The target was a CheW-like domain-containing protein from Gammaproteobacteria.

Target sequence: MIEQNFIQKTALDVSLITLVDRTLALPSSAIVEVIHVIVPQVVGKMPRWFLGFLPWQGLRIPFVSFEGICGAGFKINNTSNILILKTITPTLQCKFIALLIQDVPMVCPITEDMVIDVVGDLSKYELENIKINEFVAKIPDIPSVEKLLVQTGVLV

Starting antibody Fv, with the heavy chain (HC) and light chain (LC) each numbered sequentially: VH: QVHLQQSGAELLRPGTSVKMSCKASGYTFTNYYIGWTKQRPGHGLEWIGDIDPKFGFVNYNEKFKGKATLTADKSSSTAYMQFSSLTSEDSAIYYCAREAMDRYVRGVMDYWGQGTSVTVSS VL: DIILTQDELSNPVTSGESVSISCRSSKSLDDLIFKNQLNWFLQRPGQSPQLLIYLVSKRFSGVSDRFSGSGSGTDFTLEISRVKAEDVGVYYCQQDLGGRVTFGGGTKLEIK

Computed backbone of the complex, before any changes:
């Protein structure tokens, strides 16, 4: 009885995020809002994956293409959405970043034992390839993305 | 005066690799991407990919993923492209070009190198 | 990927006349942020490509005002007025939407 150290994990809500060439898996609690795509404030002489600064709730937050950061192509069209995420790194003054996404996220209630590691290529901004039910997804390295944005000067 | 000087012609055997260079002068190297384009005789232009020399980000045409490797050396203002597992279909002229980005413009290839001729013997 | 289709000119062009070169895109180039990223290049025989027109209609530095570009969405045109011998070569359209660059197949201009 007392040697049983396991905490029965309750279902965790995971959001599956559709990009152009991949699906991301994120805890649903990390997502603040999903909005329809809007035109950001464009800044010159930045990497192609930096889409500009998004006016959101009185703030100016960085708006990026995650697959672009990973070296893939992306596109912005009328059906694209914007995913507003909480930042993870505690020292950041800016508490939010925005990702370009291609569909409304799908929420999957899962337990840890439902997540299956799978073999596949990973960029340096991706931690794992996983399978949840029928869906293959990548876990993004959000802290590494935040460090990149600090390096480029768009995230304080 | 913007100038892109490419390395000399290469004659290579199938199955080998080649690394060609593109040395930039007349501008701040890290402020512009360098793009690479393939042209086979009698064929059009085919984009291979580009590199951000400031941060090292690379975009590849899917067709060349795993075939081409783009790198840049900030200290020498030189971009490089390596091709692996050469075949006769890799015989072409390869161009580098500077890609300007402006407020409303994604990468415009404004200045081009003279080209590097690669011939893969059969 | 976005495919750019350029039609061939059927016959050599008479010097001094005007010519129109078409470029059609398989998908609209009307991006919400970077609209109509369509450029035109000339490659003269034995030379590297050179930029003529960017952003559909803007002439690059030093390009003659005989060259003009127009279009939007999927259909684009390069017009060359008072064609000269120096205009001989292959004309390529090029798009850069989402960081994925493609070129048209090229349109060869010859003068009779």
């Amino acid at each position: 009885m007392i040697e049983q150290n396991f905490i029965q994990k309750t279902a965790l809500d995971v959001s599956l995020i559709t990009l152009v060439d991949r699906t991301l898996a994120l805890p649903s609690s990390a997502i603040v809002e999903v909005i329809h795509v809007i035109v950001p404030q464009v800044v010159g002489k930045m990497p192609r994956w930096f889409l500009g600064f998004l006016p959101w709730q009185g703030l100016r937050i960085p708006f990026v293409s995650f697959e672009g950061i990973c070296g893939a192509g992306f596109k912005i069209n009328n059906t694209s959405n914007i995913l507003i995420l909480k930042t993870i790194t505690p020292t950041l003054q800016c508490k939010f970043i925005a990702l370009l996404i291609q569909d409304v996220p799908m929420v999957c209630p899962i337990t840890e034992d439902m997540v299956i590691d799978v073999v596949g290529d990973l960029s340096k901004y991706e931690l794992e390839n996983i399978k949840i039910n029928e869906f293959v997804a990548k876990i993004p390295d959000i802290p590494s993305v935040e460090k990149l944005l600090v390096q480029t000067g768009v995230l304080v | 005066q913007v100038h892109l000087q490419q390395s000399g012609a290469e004659l290579l055997r199938p199955g080998t690799s080649v690394k060609m260079s593109c040395k930039a002068s007349g501008y701040t190297f890290t402020n512009y991407y360098i793009g690479w384009t393939k042209q086979r005789p009698g064929h059009g232009l085919e984009w291979i990919g580009d590199i951000d020399p400031k941060f090292g980000f690379v975009n590849y045409n899917e067709k060349f993923k795993g075939k081409a490797t783009l790198t840049a050396d900030k200290s020498s203002s030189t971009a490089y492209m390596q091709f692996s597992s050469l075949t006769s279909e890799d015989s072409a002229i390869y161009y580098c070009a500077r890609e300007a980005m402006d407020r409303y413009v994604r990468g415009v290839m404004d200045y081009w190198g003279q080209g590097t001729s690669v011939t893969v013997s059969s | 990927d976005i495919i750019l289709t350029q039609d061939e000119l059927s016959n050599p062009v008479t010097s001094g006349e005007s010519v129109s070169i078409s470029c059609r895109s398989s998908k609209s180039l009307d991006d919400l942020i970077f609209k109509n990223q369509l450029n035109w290049f000339l490659q003269r025989p034995g030379q590297s490509p050179q930029l003529l027109i960017y952003l559909v209609s803007k002439r690059f530095s030093g390009v003659s005002d005989r060259f003009s570009g127009s279009g939007s969405g999927t259909d684009f045109t390069l017009e060359i007025s008072r064609v000269k011998a120096e205009d001989v070569g292959v004309y390529y359209c090029q798009q850069d939407l989402g960081g994925r660059v493609t070129f048209g197949g090229g349109t060869k201009l010859e003068i009779k």

All structures and outcomes here are computational predictions, and none has been tested experimentally.

The first design changed HC Tyr33 to Phe in CDR-H1, and the predicted effect was negative. The tyrosine had rested against target Pro47 and Arg48 and hydrogen bonded to the Arg48 backbone. The mutant complex could not be modelled reliably, but phenylalanine lacks only the hydroxyl, suggesting that this bond mattered.

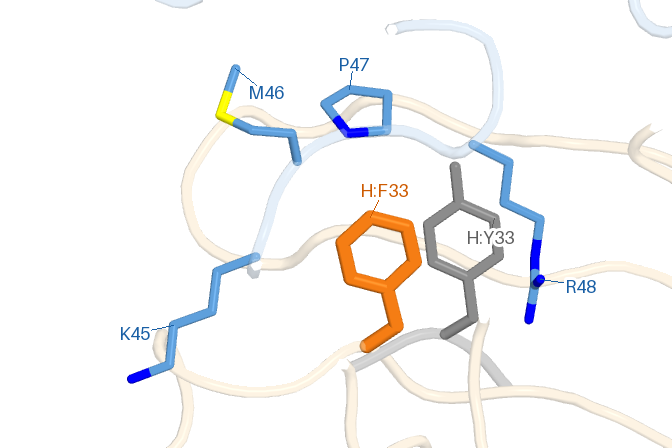
HC Tyr33 to Phe beside target Lys45 through Arg48, with the old side chain gray, the new one orange and target residues blue. Dashes in these pictures mark polar contacts in a single prediction; the text counts only contacts that most of the models share.

LC Gly99 to Glu, in CDR-L3, was predicted to weaken binding. The glycine had only grazed target Arg48. With no dependable structure for the mutant, one can only suspect that a long, charged side chain fitted poorly.

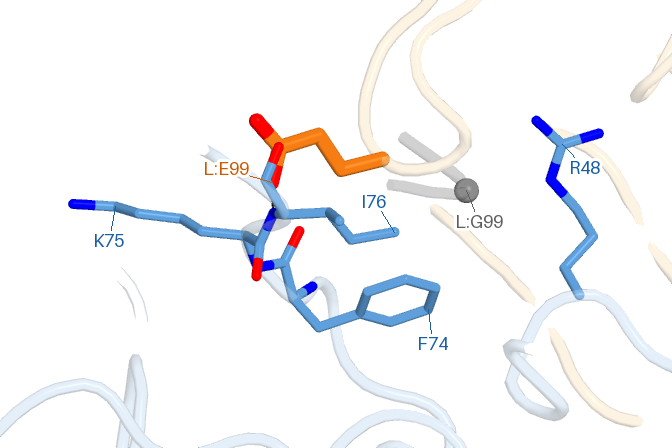
LC Gly99 to Glu with target Arg48, Phe74, Lys75 and Ile76.

For HC Asp102 to Glu in CDR-H3, the predicted effect was negative. The aspartate had scarcely reached target Gly44, and glutamate keeps its charge. The new binding geometry was uncertain, and the contacts offered no explanation.

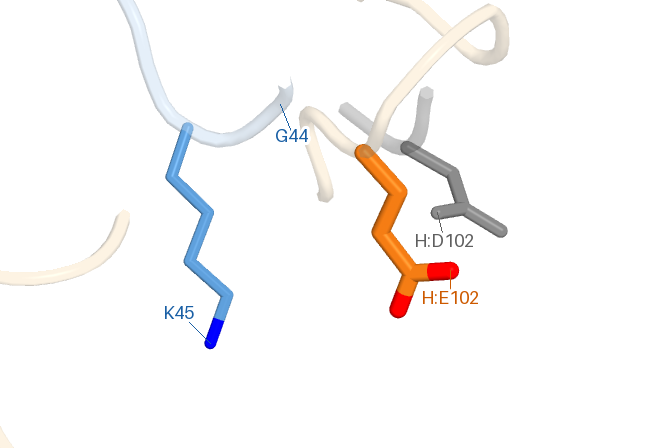
HC Asp102 to Glu near target Gly44 and Lys45.

Pairing HC Phe55 to Ala in CDR-H2 with LC Leu32 to Val in CDR-L1 was predicted to weaken binding. The phenylalanine had covered target Pro47 and Thr152, and the leucine had met target Val37, Ile76 and Asn77. Both mutations removed nonpolar surface, a plausible cost, but no reliable complex emerged and their effects could not be separated.

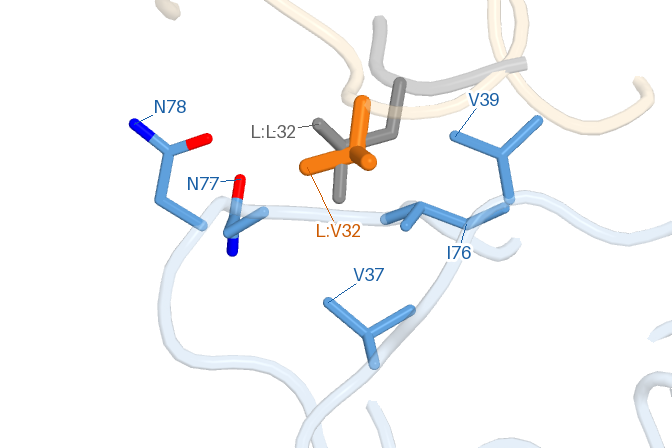
LC Leu32 to Val among target Val37, Val39, Ile76 and Asn77.

HC Met101 to Arg in CDR-H3, together with LC Asp31 to Pro in CDR-L1, had a negative predicted effect. The methionine had lain against target Arg48, while the aspartate had brushed target Ile76. Repulsion between arginines or a proline-constrained loop could have been responsible, though the model was too uncertain to tell.

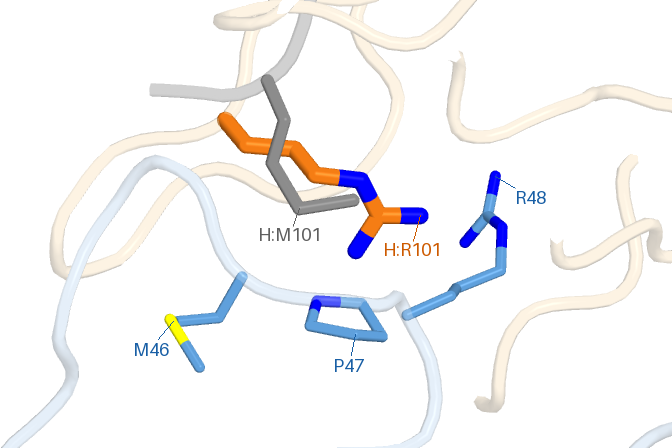
HC Met101 to Arg beside target Met46, Pro47 and Arg48.

LC Leu97 to Asp in CDR-L3 was predicted to strengthen binding, and this design replaced the starting antibody as the current lead. The leucine had packed against target Lys75, whereas the aspartate only skimmed target Phe74 and Ile76. In CDR-L1, however, LC Ile33 gained contact with target Val37, and LC Phe34 with target Leu51 and Ile76. The benefit may therefore have been indirect, through better seating of that hydrophobic loop.

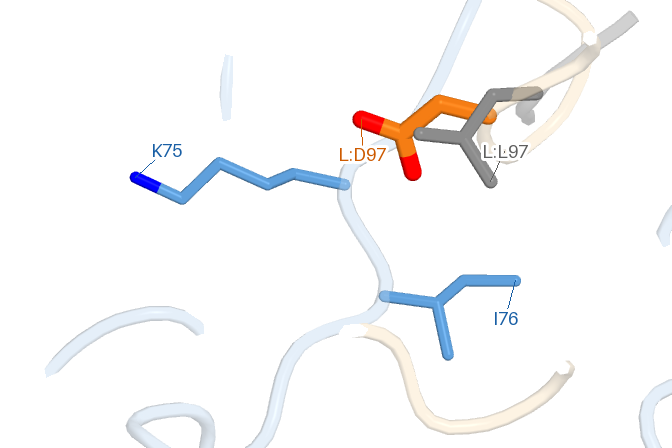
LC Leu97 to Asp with target Lys75 and Ile76.

On that background, HC Asn31 to Asp in CDR-H1 left predicted binding essentially unchanged and was not kept. A marginal contact with target Lys45 became closer packing, but no salt bridge appeared despite the opposite charges.

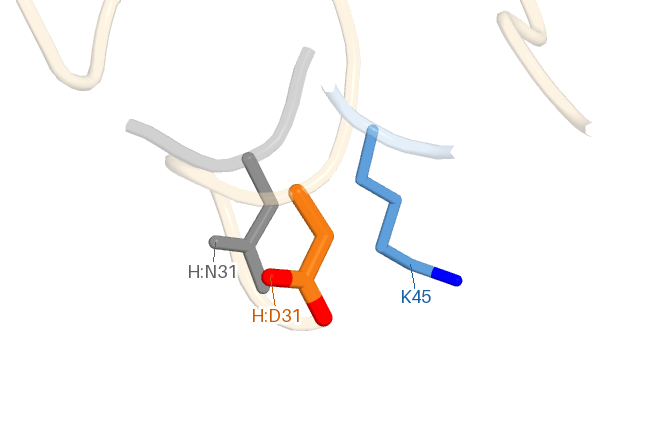
HC Asn31 to Asp next to target Lys45.

The next design combined HC Arg103 to Ile in CDR-H3 with LC Ile33 to Leu in CDR-L1. The predicted effect was positive, and both mutations entered the current lead. The arginine had contacted target Val42 and Val43; isoleucine met Val42 and Leu51, a natural setting for a nonpolar side chain. LC Leu33 retained target Val37, Val39 and Ile76, added Ile38 and formed a main-chain hydrogen bond with Ile76.

Elsewhere, HC Tyr33 gained a bond to the target Met46 backbone, and HC Asp50 and Asp52 settled against target Arg48 and Pro47, respectively. In exchange, HC Met101 left target Arg48, HC Arg106 lost its bond to the target Phe50 backbone, and LC Phe34 left target Leu51. Neither mutation could be credited alone.

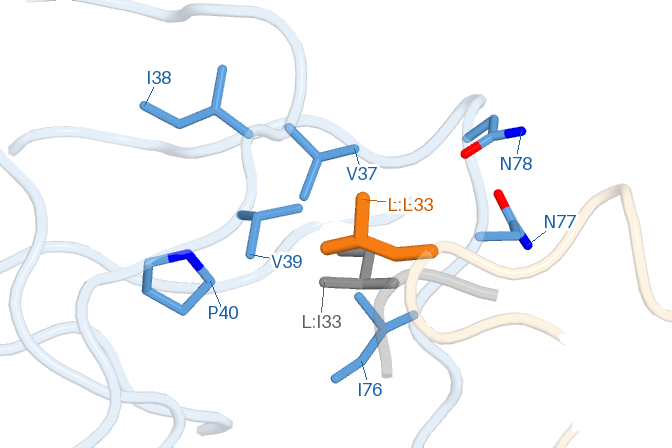
LC Ile33 to Leu with target Val37 through Pro40 and Ile76 through Asn78.

LC Gly99 to Ser was predicted to strengthen binding greatly and was carried into the current lead. By then, the glycine had been making a main-chain hydrogen bond with target Phe74. Serine also bonded to that backbone and additionally packed against the residue, suggesting that a small side chain filled available space. HC Lys65, in the framework, gained a bond to the target Gly71 backbone, while LC Arg100 lost contact with target Gly73. Like charges also separated, HC Glu62 from target Asp21 and HC Lys65 from target Arg22, which may have helped.

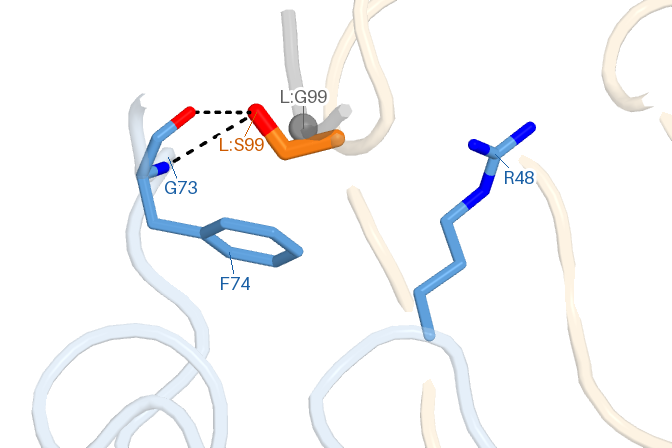
LC Gly99 to Ser with target Arg48, Gly73 and Phe74.

With HC Phe57 to Ile in CDR-H2 and LC Leu32 to Asp, the predicted effect was strongly negative. The aromatic ring had spanned target Pro47, Trp49 and Leu148, but isoleucine reached only Trp49. LC position 32 stayed at the fringe of target Ile76 through Asn78. The recently acquired contacts of HC Tyr33, Asp50 and Asp52 disappeared, and new ones with target Lys45 and Leu148 apparently did not compensate. Losing the ring seemed the likelier cause, although it was not tested alone.

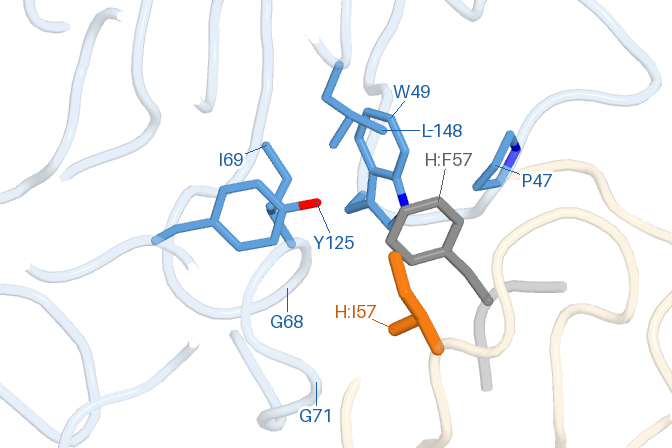
HC Phe57 to Ile among target Pro47, Trp49, Tyr125 and Leu148.

HC Phe55 to Tyr plus LC Ser99 to His was predicted to weaken binding. Tyrosine preserved the packing on target Pro47 and Thr152 and added a bond to the Thr152 backbone, and LC Phe34 picked up target Val39. Histidine lay against target Gly73 and Phe74 but lacked serine's bond to the Phe74 backbone. That loss may have outweighed the gains, though either mutation could have contributed.

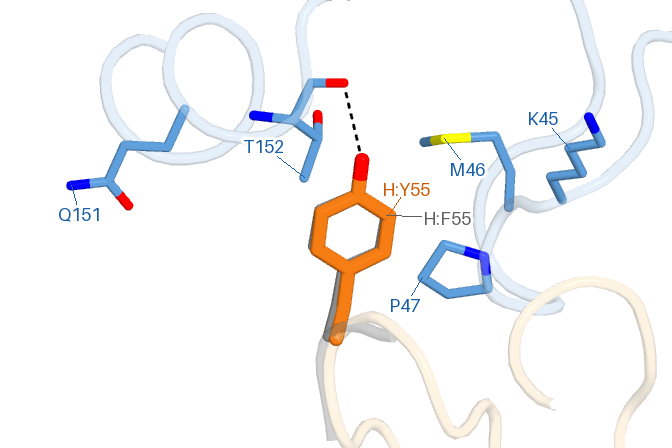
HC Phe55 to Tyr near target Pro47, Gln151 and Thr152.

Changing LC Ser99 to Tyr by itself had a negative predicted effect. The ring spread across target Ala72, Gly73 and Phe74, and a hydrogen bond to the Gly71 backbone replaced the one to Phe74. A compact fit with the original bond appeared more valuable than broader contact.

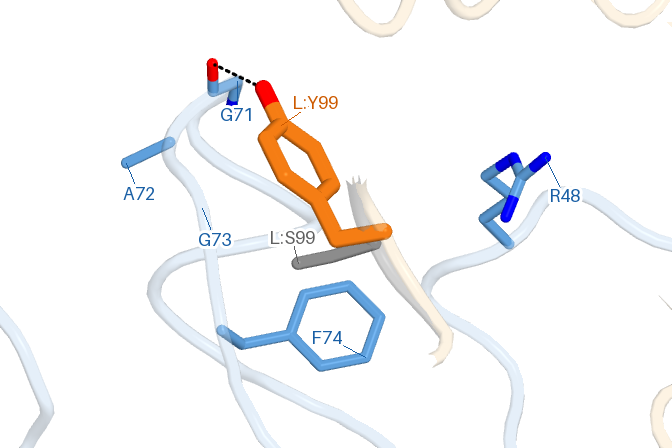
LC Ser99 to Tyr with target Arg48 and Gly71 through Phe74.

A design carrying HC Tyr33 to Gln and HC Phe55 to Leu was predicted to weaken binding. Glutamine gave up the tyrosine's packing and backbone bonds, keeping only a glancing contact with target Arg48. Leucine held target Pro47 but not Thr152. CDR-H3 also loosened, with HC Met101 leaving target Lys45 and HC Ile103 and Tyr104 leaving target Val42. Either missing ring could have been responsible.

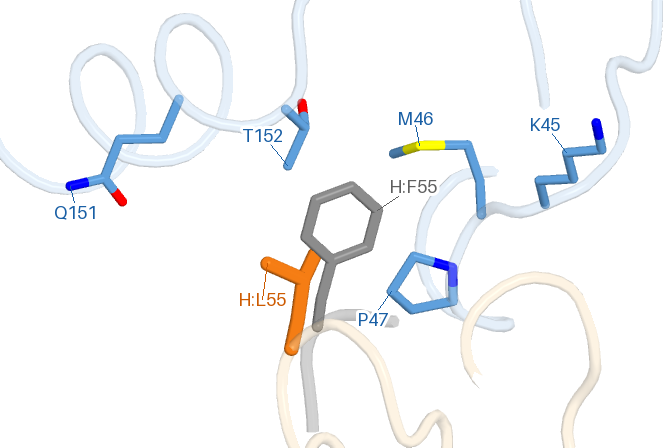
HC Phe55 to Leu near target Pro47, Gln151 and Thr152.

The predicted effect of HC Asp52 to Ile, in CDR-H2, was negative. Aspartate had sat against target Pro47, whereas isoleucine, although more hydrophobic, hardly engaged Pro47 or Lys45. The same CDR-H3 contacts with target Lys45 and Val42 were lost, perhaps because the branched side chain disturbed the fit of neighbouring loops.

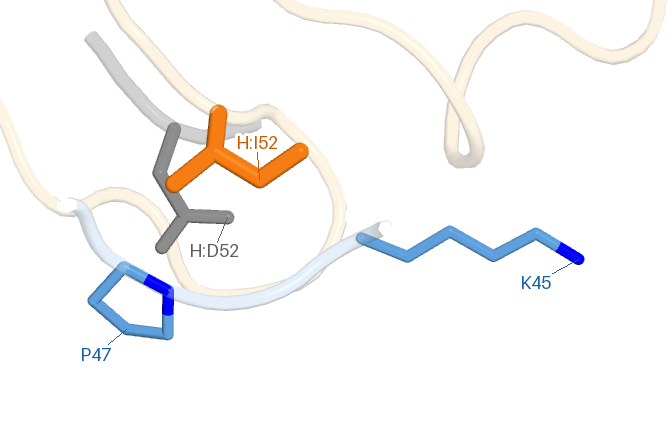
HC Asp52 to Ile beside target Lys45 and Pro47.

HC Tyr33 to Lys was predicted to weaken binding severely. Lysine retained the packing on target Pro47 and Arg48 and the bond to the Met46 backbone, but lost the bond to the Arg48 backbone. HC Tyr104 left target Val42 and HC Arg106 left target Arg48, while LC Leu33 gained target Ile38. Placing a positive charge beside Arg48 probably compounded the loss of the phenol.

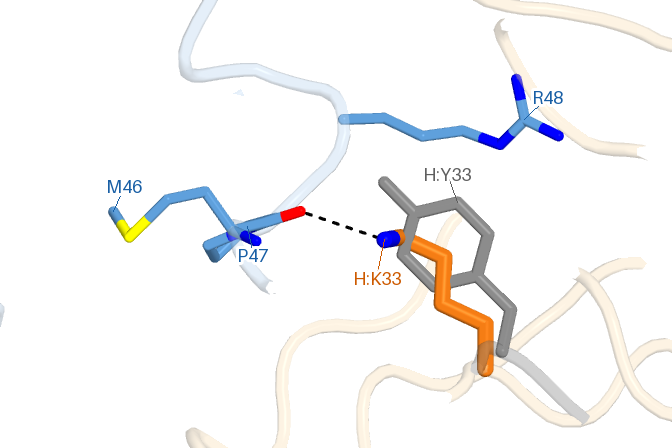
HC Tyr33 to Lys with target Met46, Pro47 and Arg48.

For LC Val101 to Thr in CDR-L3, the predicted effect was roughly neutral, and the current lead stood. Valine had only brushed target Arg48, and threonine made no consistent contact, as befits a peripheral position. HC Asp50 lost its packing against target Arg48 without evident cost.

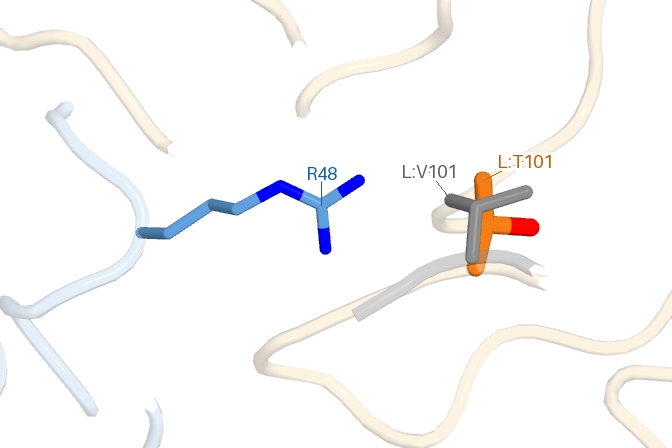
LC Val101 to Thr near target Arg48.

The best design overall carried HC Arg103 to Ile, LC Ile33 to Leu, LC Leu97 to Asp and LC Gly99 to Ser. It was predicted to bind far better than the starting antibody, through a confidently modelled interface.

Final sequence: VH: QVHLQQSGAELLRPGTSVKMSCKASGYTFTNYYIGWTKQRPGHGLEWIGDIDPKFGFVNYNEKFKGKATLTADKSSSTAYMQFSSLTSEDSAIYYCAREAMDIYVRGVMDYWGQGTSVTVSS VL: DIILTQDELSNPVTSGESVSISCRSSKSLDDLLFKNQLNWFLQRPGQSPQLLIYLVSKRFSGVSDRFSGSGSGTDFTLEISRVKAEDVGVYYCQQDDGSRVTFGGGTKLEIK

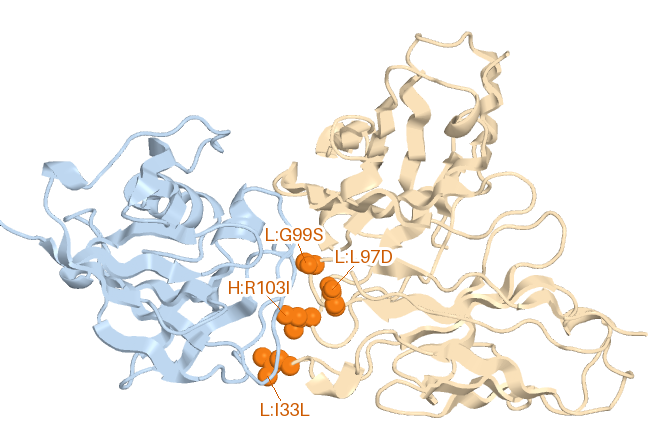
The final complex, with the target pale blue, the binder pale orange and the mutated side chains as orange spheres.

Taken together, the predictions favored a binder that enclosed the target loop from Lys45 to Trp49. Acidic side chains at HC Asp50, HC Glu99 and LC Asp96 formed salt bridges with target Arg48, although none was varied. Around target Pro47, the preference was for tyrosine at HC 33 to bond with the loop's backbone, aspartate at HC 52 and, judging from paired mutations, phenylalanines at HC 55 and 57.

The target's hydrophobic Val37, Val39, Val42 and Ile76 were matched by nonpolar or aromatic side chains at LC 33 and 34 and HC 103 and 104. In CDR-L3, the models favored aspartate over leucine at LC 97 and, above all, a small serine at LC 99 against target Phe74. They argued against larger residues at that position, against replacing HC Tyr33 or trimming the CDR-H2 rings, and against adding positive charge beside target Arg48.